# Side-chain swaps in a minibinder against a Rieske protein

This site on a Rieske (2Fe-2S) protein from Planctomycetota mixes aromatic and aliphatic side chains with exposed backbone. A binder must cover the nonpolar surface while giving buried polar groups partners to replace water. All structures and binding outcomes here are computational predictions, and none has been measured.

Target sequence: MAAVNLIEATAVPTGQAAEVVANGRIFAVFNVDGQFRVIDGICPHAGGPLGKGMLRGNIVTCPWHGWQFNVESGHHCLNQRLCQKTYDSRVENNQVVIDLE

Starting 92-residue minibinder: GGKIMSEKEIKKFLKEADKFIKDFKKYDAAGGEDKKLFKKYTKEHDKLSKTAVVILFNKKNMKAVDKLGADKRFAAVHKELNLAALVIFEKQ

Predicted starting complex, target first:
Amino acid sequence: MAAVNLIEATAVPTGQAAEVVANGRIFAVFNVDGQFRVIDGICPHAGGPLGKGMLRGNIVTCPWHGWQFNVESGHHCLNQRLCQKTYDSRVENNQVVIDLE
Amino acid sequence: GGKIMSEKEIKKFLKEADKFIKDFKKYDAAGGEDKKLFKKYTKEHDKLSKTAVVILFNKKNMKAVDKLGADKRFAAVHKELNLAALVIFEKQ
Repeated sequence: MAAVNLIEATAVPTGQAAEVVANGRIFAVFNVDGQFRVIDGICPHAGGPLGKGMLRGNIVTCPWHGWQFNVESGHHCLNQRLCQKTYDSRVENNQVVIDLE
Repeated sequence: GGKIMSEKEIKKFLKEADKFIKDFKKYDAAGGEDKKLFKKYTKEHDKLSKTAVVILFNKKNMKAVDKLGADKRFAAVHKELNLAALVIFEKQ
């Protein structure tokens, strides 16, 4: 497991989303009332950027075709069998940090 | 996108979406095996879903939906387009 700095915490205000490229991968970072949620950033429908989506509470809407995911659980809101991988995050030195294998 | 749509364009979208949802549900209920129709519905779905996002992602468009008294109708259309997307996705 290696710690990866994704983005400055202050760059993602509450209620906002960000797309982050790190270690050749795309992540979506969300600030839900001061809690940073991190999921795989590529929508499984057609590859749309979830980090550029609209965040309302815990629900992100993909900007391409409007699929919706819970950012805490990773589940598609209408099909629990579709699930984006989630990553436990922490804030260290104003950085949103995750551990990658 | 950031495109602003007129109330007339939003009404047209809602009519087109309602027709697609009805037709696609009928197609799916009949087994969903006609490949020419699948290609047609996939293309229609792509266009309608992109338009739904253009409406949803712009506050001026959503204010126009509200002015039309169509908030619940638009929410239902968005949900139905997402359900159709799941059917299309599983058939690919």

The binder meets the site with helices 2 and 4. Every swap is in the binder, and each mutant is built on the running best, which changes only when swaps are carried forward.

## Asparagine in place of Phe57, histidine in place of Phe89

Phe57 in helix 2 covers target Gly53, Met54, Thr61 and Pro63, while Phe89 in helix 4 meets target His45 and Trp67. Predicted binding with these swaps worsens sharply. No reliable pose emerges, possibly because both nonpolar patches receive more polar partners.

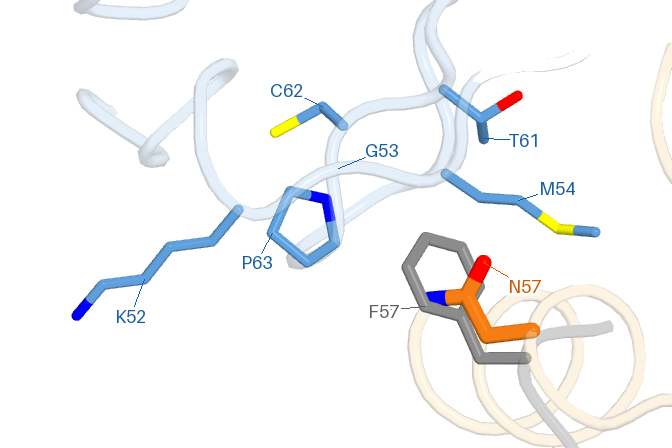
Asparagine in place of Phe57 near target Met54 and Pro63, with the old side chain gray, the new orange and target residues blue. Each close-up shows one of several predicted models, with close polar atoms joined by dashes; some don't hold up in repeat predictions, and the text doesn't count them.

## Isoleucine in place of Leu83, tyrosine in place of Phe89

In helix 4, Leu83 touches target Leu78, and Phe89 target His45 and Trp67. These swaps likely make a looser binder than the running best. Tyrosine keeps both partners, isoleucine only grazes its own, and binder Leu56 leaves target Thr61. The contacts single out neither swap.

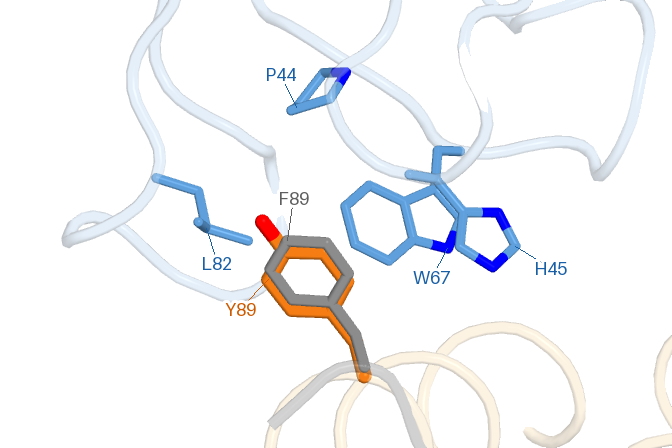
Tyrosine in place of Phe89, near target His45 and Trp67.

## Leucine in place of Phe57, phenylalanine in place of Ala85

Phe57 covers the patch around target Met54, and Ala85 in helix 4 touches target Trp67. Versus the running best, this mutant is predicted to bind far worse. Its placement is uncertain; lost bulk at 57 or crowding at 85 could be responsible.

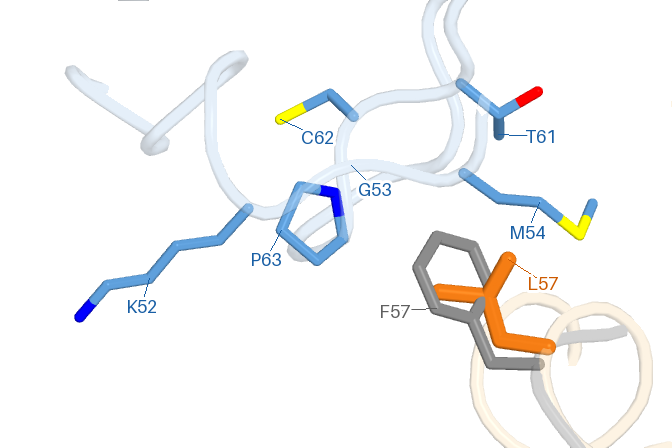
Leucine in place of Phe57, near target Met54 and Pro63.

## Lysine in place of Asn82, histidine in place of Leu86

In helix 4, Asn82 hydrogen-bonds to the target's Gly66 backbone, and Leu86 nestles among target Trp67, His76, Leu78 and Asn79. The computed binding outlook is strongly negative. No dependable pose results, perhaps because a short polar link and a nonpolar contact are disturbed together.

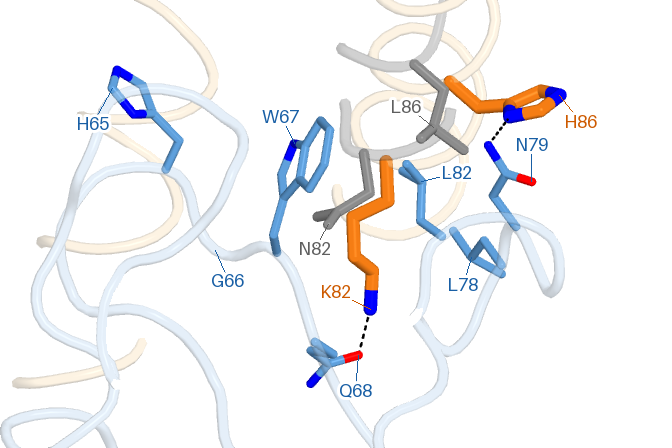
Lysine and histidine in place of Asn82 and Leu86, near target Gly66 and Trp67.

## Valine in place of Leu56, asparagine in place of Ala85

Leu56 in helix 2 rests against target Thr61, and Ala85 against target Trp67. With these swaps, modelled binding goes down. Asparagine hydrogen-bonds to target His45 and Trp67, but valine merely brushes target Met54, and binder His78 leaves target Gln68. Lost packing may outweigh the new bonds.

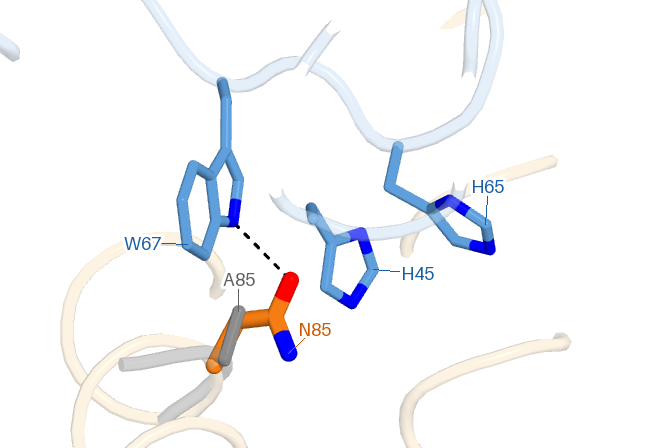
Asparagine in place of Ala85, near target His45 and Trp67.

## Leucine in place of both Phe57 and Phe89

The rings cover the patches around target Met54 and Trp67, respectively. Predicted binding with two leucines worsens greatly. The mutant has no well-defined pose, suggesting that nonpolar character alone cannot replace at least one ring.

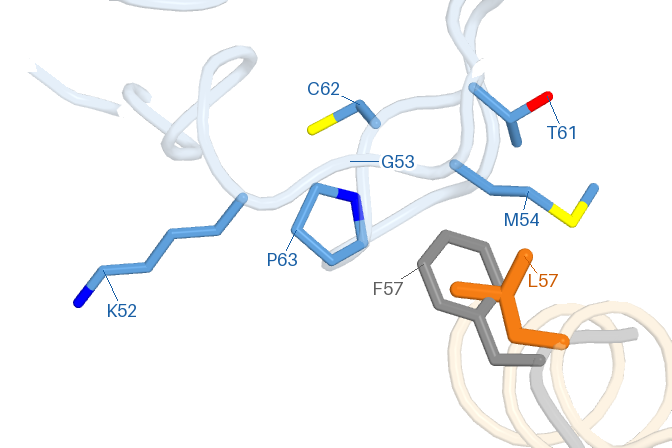
Leucine in place of Phe57, near target Gly53 and Thr61.

## Threonine in place of Asp46, leucine in place of Phe57

Asp46 in helix 2 hydrogen-bonds to target His65, and Phe57 spans target Met54 and Pro63. These swaps likely make a much looser binder than the running best. Placement is unreliable, conceivably because helix 2 loses its hold at two points.

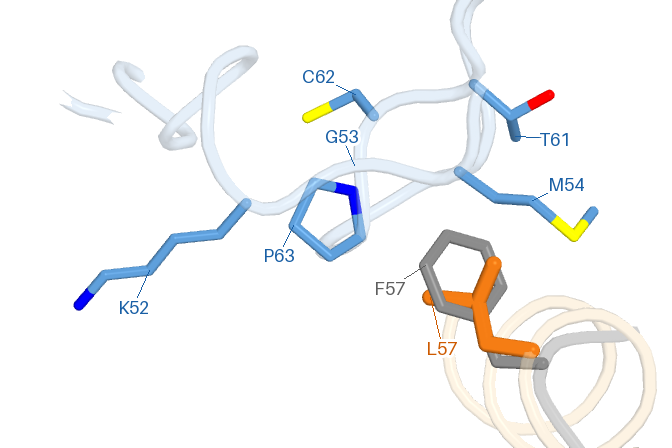
Leucine in place of Phe57, near target Met54 and Thr61.

## Lysine in place of Leu83, leucine in place of Ala85

Leu83 contacts target Leu78, and Ala85 target Trp67. Versus the running best, this mutant is predicted to bind better, and both swaps are carried forward. Lysine only skims target Leu78, but the new leucine reaches target His45 as well as Trp67, which may compensate.

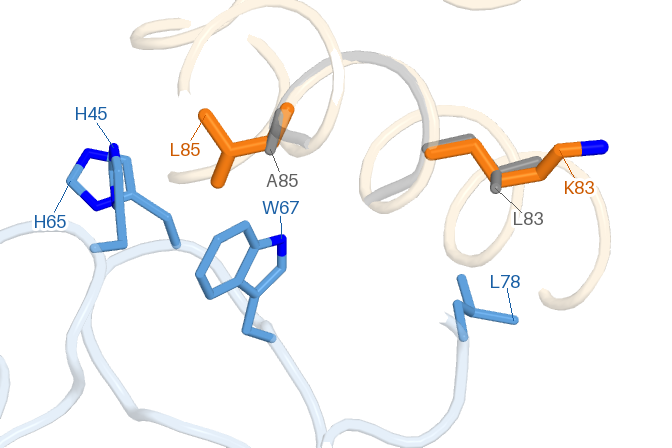
Lysine and leucine in place of Leu83 and Ala85, near target His45, Trp67 and Leu78.

## Tyrosine in place of His78, arginine in place of both Asn82 and Glu90

In helix 4, His78 and Asn82 hydrogen-bond to the target's Gly66 backbone, while Glu90 grazes target Asn79. The predicted binding outlook is strongly negative. No trustworthy pose emerges; the larger side chains may not fit against that backbone.

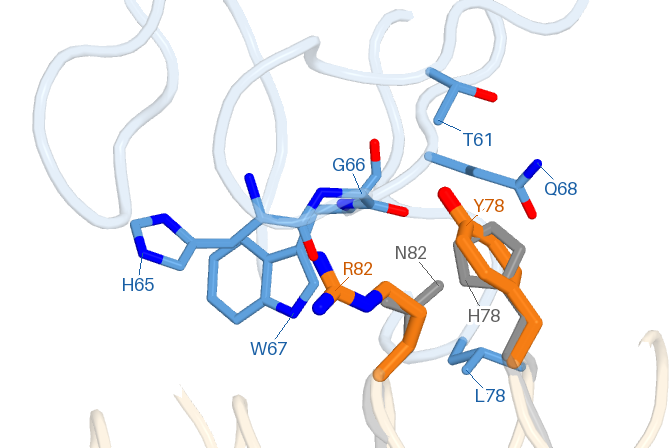
Tyrosine and arginine in place of His78 and Asn82, overlaid on the earlier pose near target Gly66.

## Histidine in place of Asp46, valine in place of Phe57, tyrosine in place of Leu86

Asp46 bonds to target His65, while Phe57 and Leu86 cover patches around target Met54 and Trp67. With these swaps, expected binding goes down steeply. Three contact sites change and the pose is uncertain, leaving the cause unresolved.

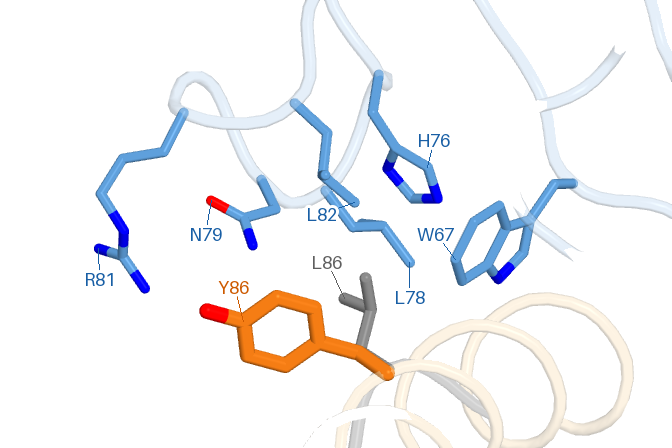
Tyrosine in place of Leu86, overlaid on the earlier pose near target Trp67 and Leu78.

## Alanine in place of Leu56, glutamine in place of His78, tyrosine in place of Phe89

Leu56 touches target Met54 and Thr61, His78 target Gly66 and Gln68, and Phe89 target His45 and Trp67. Computed binding with these swaps worsens greatly. Without a reliable pose, lost packing and altered hydrogen bonding remain only possible causes.

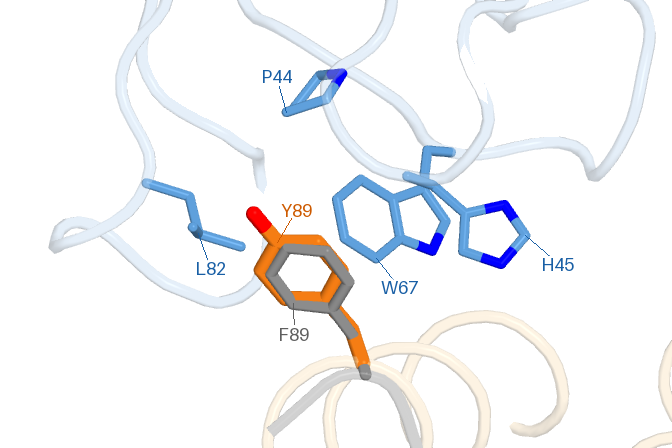
Tyrosine in place of Phe89, near target Pro44 and Trp67.

## Isoleucine in place of Lys50, leucine in place of Lys83, serine in place of Leu85

Lys50 in helix 2 lies against target His65, Lys83 skims target Leu78, and Leu85 covers target His45 and Trp67. These swaps likely make a tighter binder, and all are carried forward. Isoleucine brushes target Trp64 and His65, the restored leucine regains its packing, and serine hydrogen-bonds to target His45 and Trp67. A compact hydroxyl may suit those rings' nitrogens, though no swap is isolated.

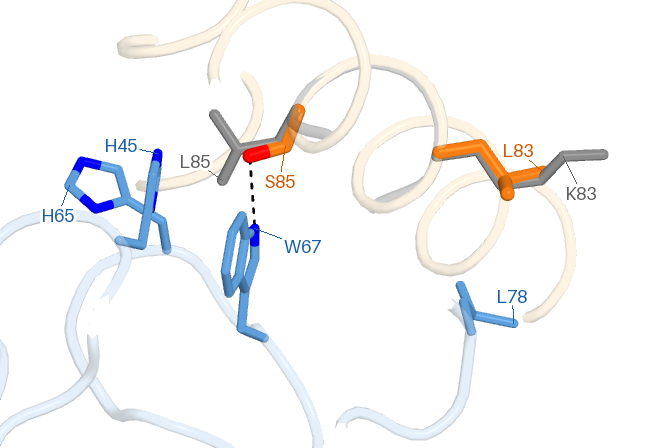
Leucine and serine in place of Lys83 and Leu85, near target His45, Trp67 and Leu78.

## Asparagine in place of His45, glutamate in place of Ser49

In helix 2, the binder's own His45 has no persistent target contact, and Ser49 touches target His65. Versus the running best, this mutant is predicted to bind better, and both swaps are carried forward. Asparagine remains unengaged, while glutamate and binder Ile50 lie against target His65. Binder Asn82 shifts its bond from the target's Gly66 backbone to that of His65, and binder Phe89 gains target Leu82. The benefit may come from resettling the interface.

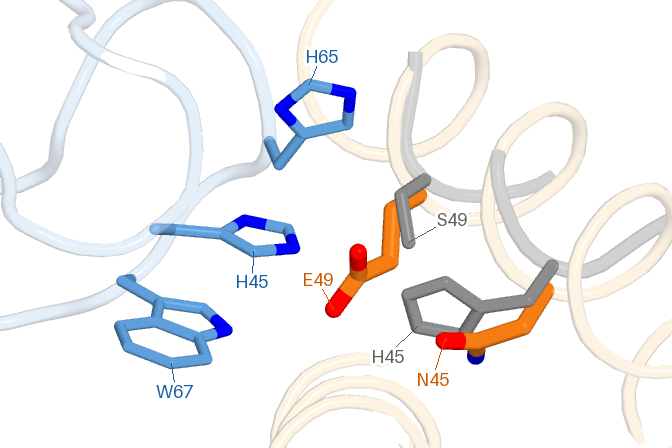
Asparagine and glutamate in place of binder His45 and Ser49, with target His65 and Trp67.

## Tyrosine in place of Lys79, aspartate in place of Glu90

Lys79 in helix 4 rests on target Leu78, and Glu90 now hydrogen-bonds to target Asn79. The modelled binding outlook is strongly negative. Tyrosine keeps its contact, but the shorter aspartate loses the bond. Binder Asn82 also loses its backbone partner, while binder Leu83 and Phe89 leave target Leu78 and Pro44, suggesting that helix 4 shifts.

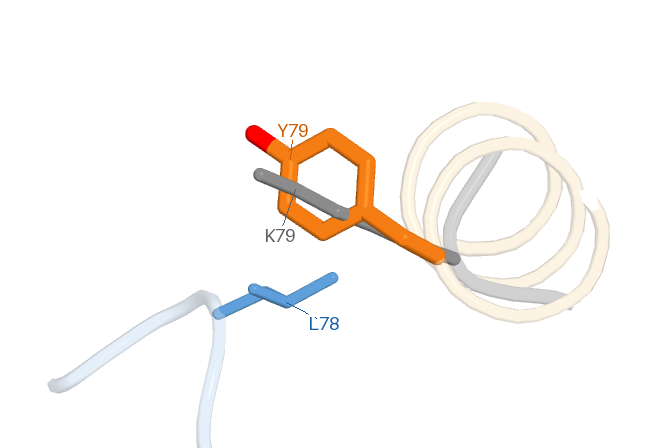
Tyrosine in place of Lys79, beside target Leu78.

## Tyrosine in place of Leu56, methionine in place of Phe57

Leu56 now only grazes target Met54 and Thr61, both of which Phe57 covers. With these swaps, predicted binding goes down. Tyrosine lies against target Met54, Arg56 and Thr61, while methionine keeps the ring's partners except Thr61. A flexible chain may cover this patch less well.

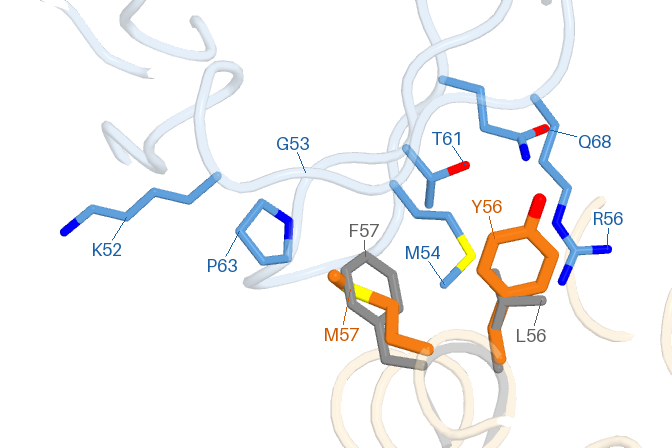
Tyrosine and methionine in place of Leu56 and Phe57, near target Met54, Arg56 and Thr61.

## Tryptophan in place of Leu56, glutamine in place of Phe57

Leu56 brushes the patch where Phe57 covers target Gly53, Met54, Thr61 and Pro63. Expected binding with these swaps worsens sharply. Tryptophan contacts target Met54 and hydrogen-bonds with target Arg56 and Thr61, but glutamine retains only target Pro63. The added contacts apparently cannot replace the lost ring.

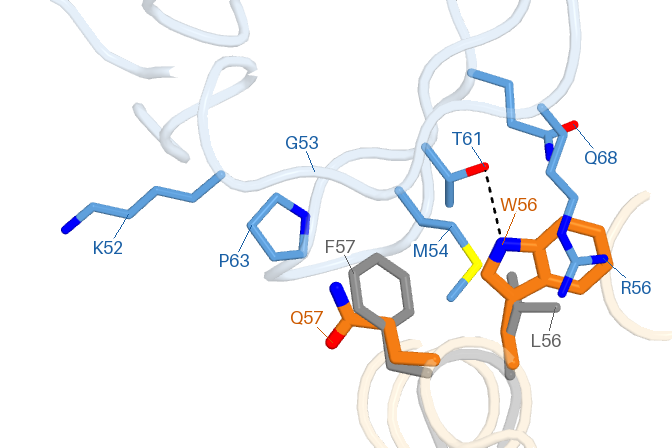
Tryptophan and glutamine in place of Leu56 and Phe57, near target Arg56, Thr61 and Pro63.

## Glutamine in place of Phe57, arginine in place of Lys79

Phe57 covers the patch around target Met54, and Lys79 touches target Leu78. These swaps likely make a looser binder than the running best. Arginine preserves its contact, whereas glutamine keeps only target Met54, so reduced coverage seems the likelier cause.

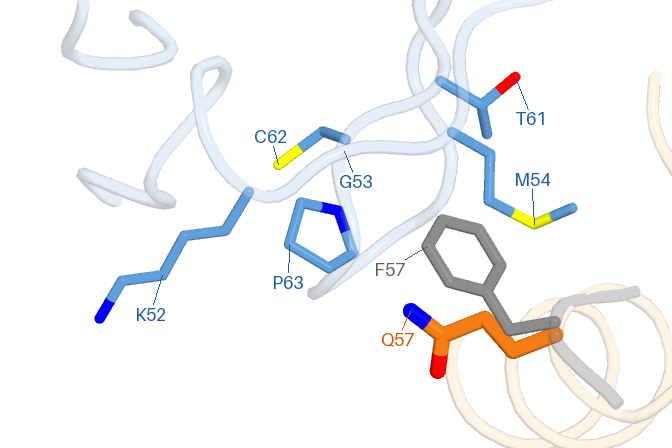
Glutamine in place of Phe57, near target Met54 and Pro63.

## Serine in place of Glu49, leucine in place of His78, glutamate in place of Leu86

Glu49 touches target His65, His78 bonds to target Gly66, and Leu86 contacts target Trp67, His76, Leu78 and Asn79. Versus the running best, this mutant is predicted to bind far worse. Serine keeps its contact, leucine disengages, and glutamate retains only target Asn79, now with a hydrogen bond. Binder Asn82 returns to target Gly66. Losing the histidine's bond and placing charge on a largely nonpolar patch may both contribute.

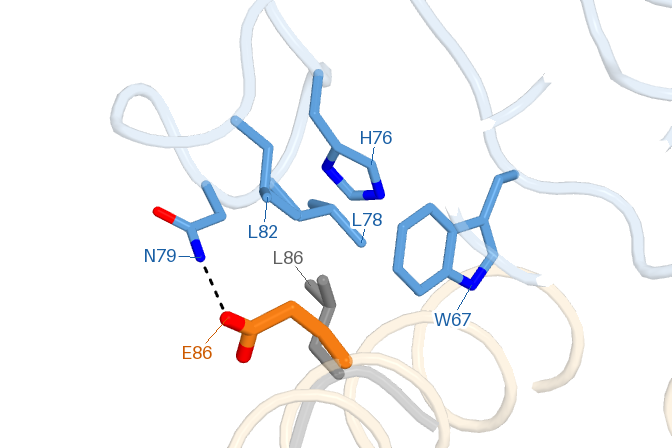
Glutamate in place of Leu86, near target Trp67 and Asn79.

## The overall best design

The best design carries asparagine in place of His45, glutamate in place of Ser49, isoleucine in place of Lys50 and serine in place of Ala85. It is predicted to bind far better than the start, with a confidently modelled interface.

Final sequence: GGKIMSEKEIKKFLKEADKFIKDFKKYDAAGGEDKKLFKKYTKENDKLEITAVVILFNKKNMKAVDKLGADKRFAAVHKELNLASLVIFEKQ

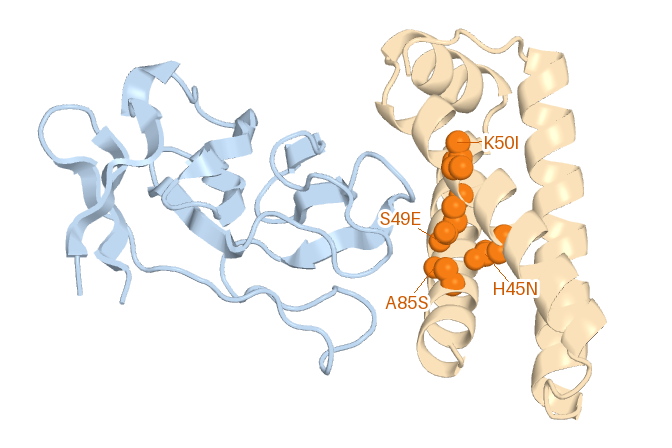
The final complex, with the target pale blue, the binder pale orange and side chains that differ from the start as orange spheres.

Because every mutant combines swaps, preferences at single positions are inferences. On binder helix 2, the predictions favor phenylalanine at 57 over the target's Met54 patch, with acidic Asp46 and Glu49 and nonpolar Ile50 and Val53 around target His65.

On binder helix 4, they favor nonpolar Leu86 and Phe89 around target Trp67, His78 and Asn82 as partners for the target backbone, and a glutamate at 90 long enough to reach target Asn79. Binder Lys79 and Leu83 lie against target Leu78. Binder position 85 appears adaptable, with a small hydrogen-bonding serine in the best design.

The predictions argue against giving up the ring at binder position 57, introducing polarity at 86, or replacing the backbone partners at 78 and 82, even when the mutant gains hydrogen bonds elsewhere.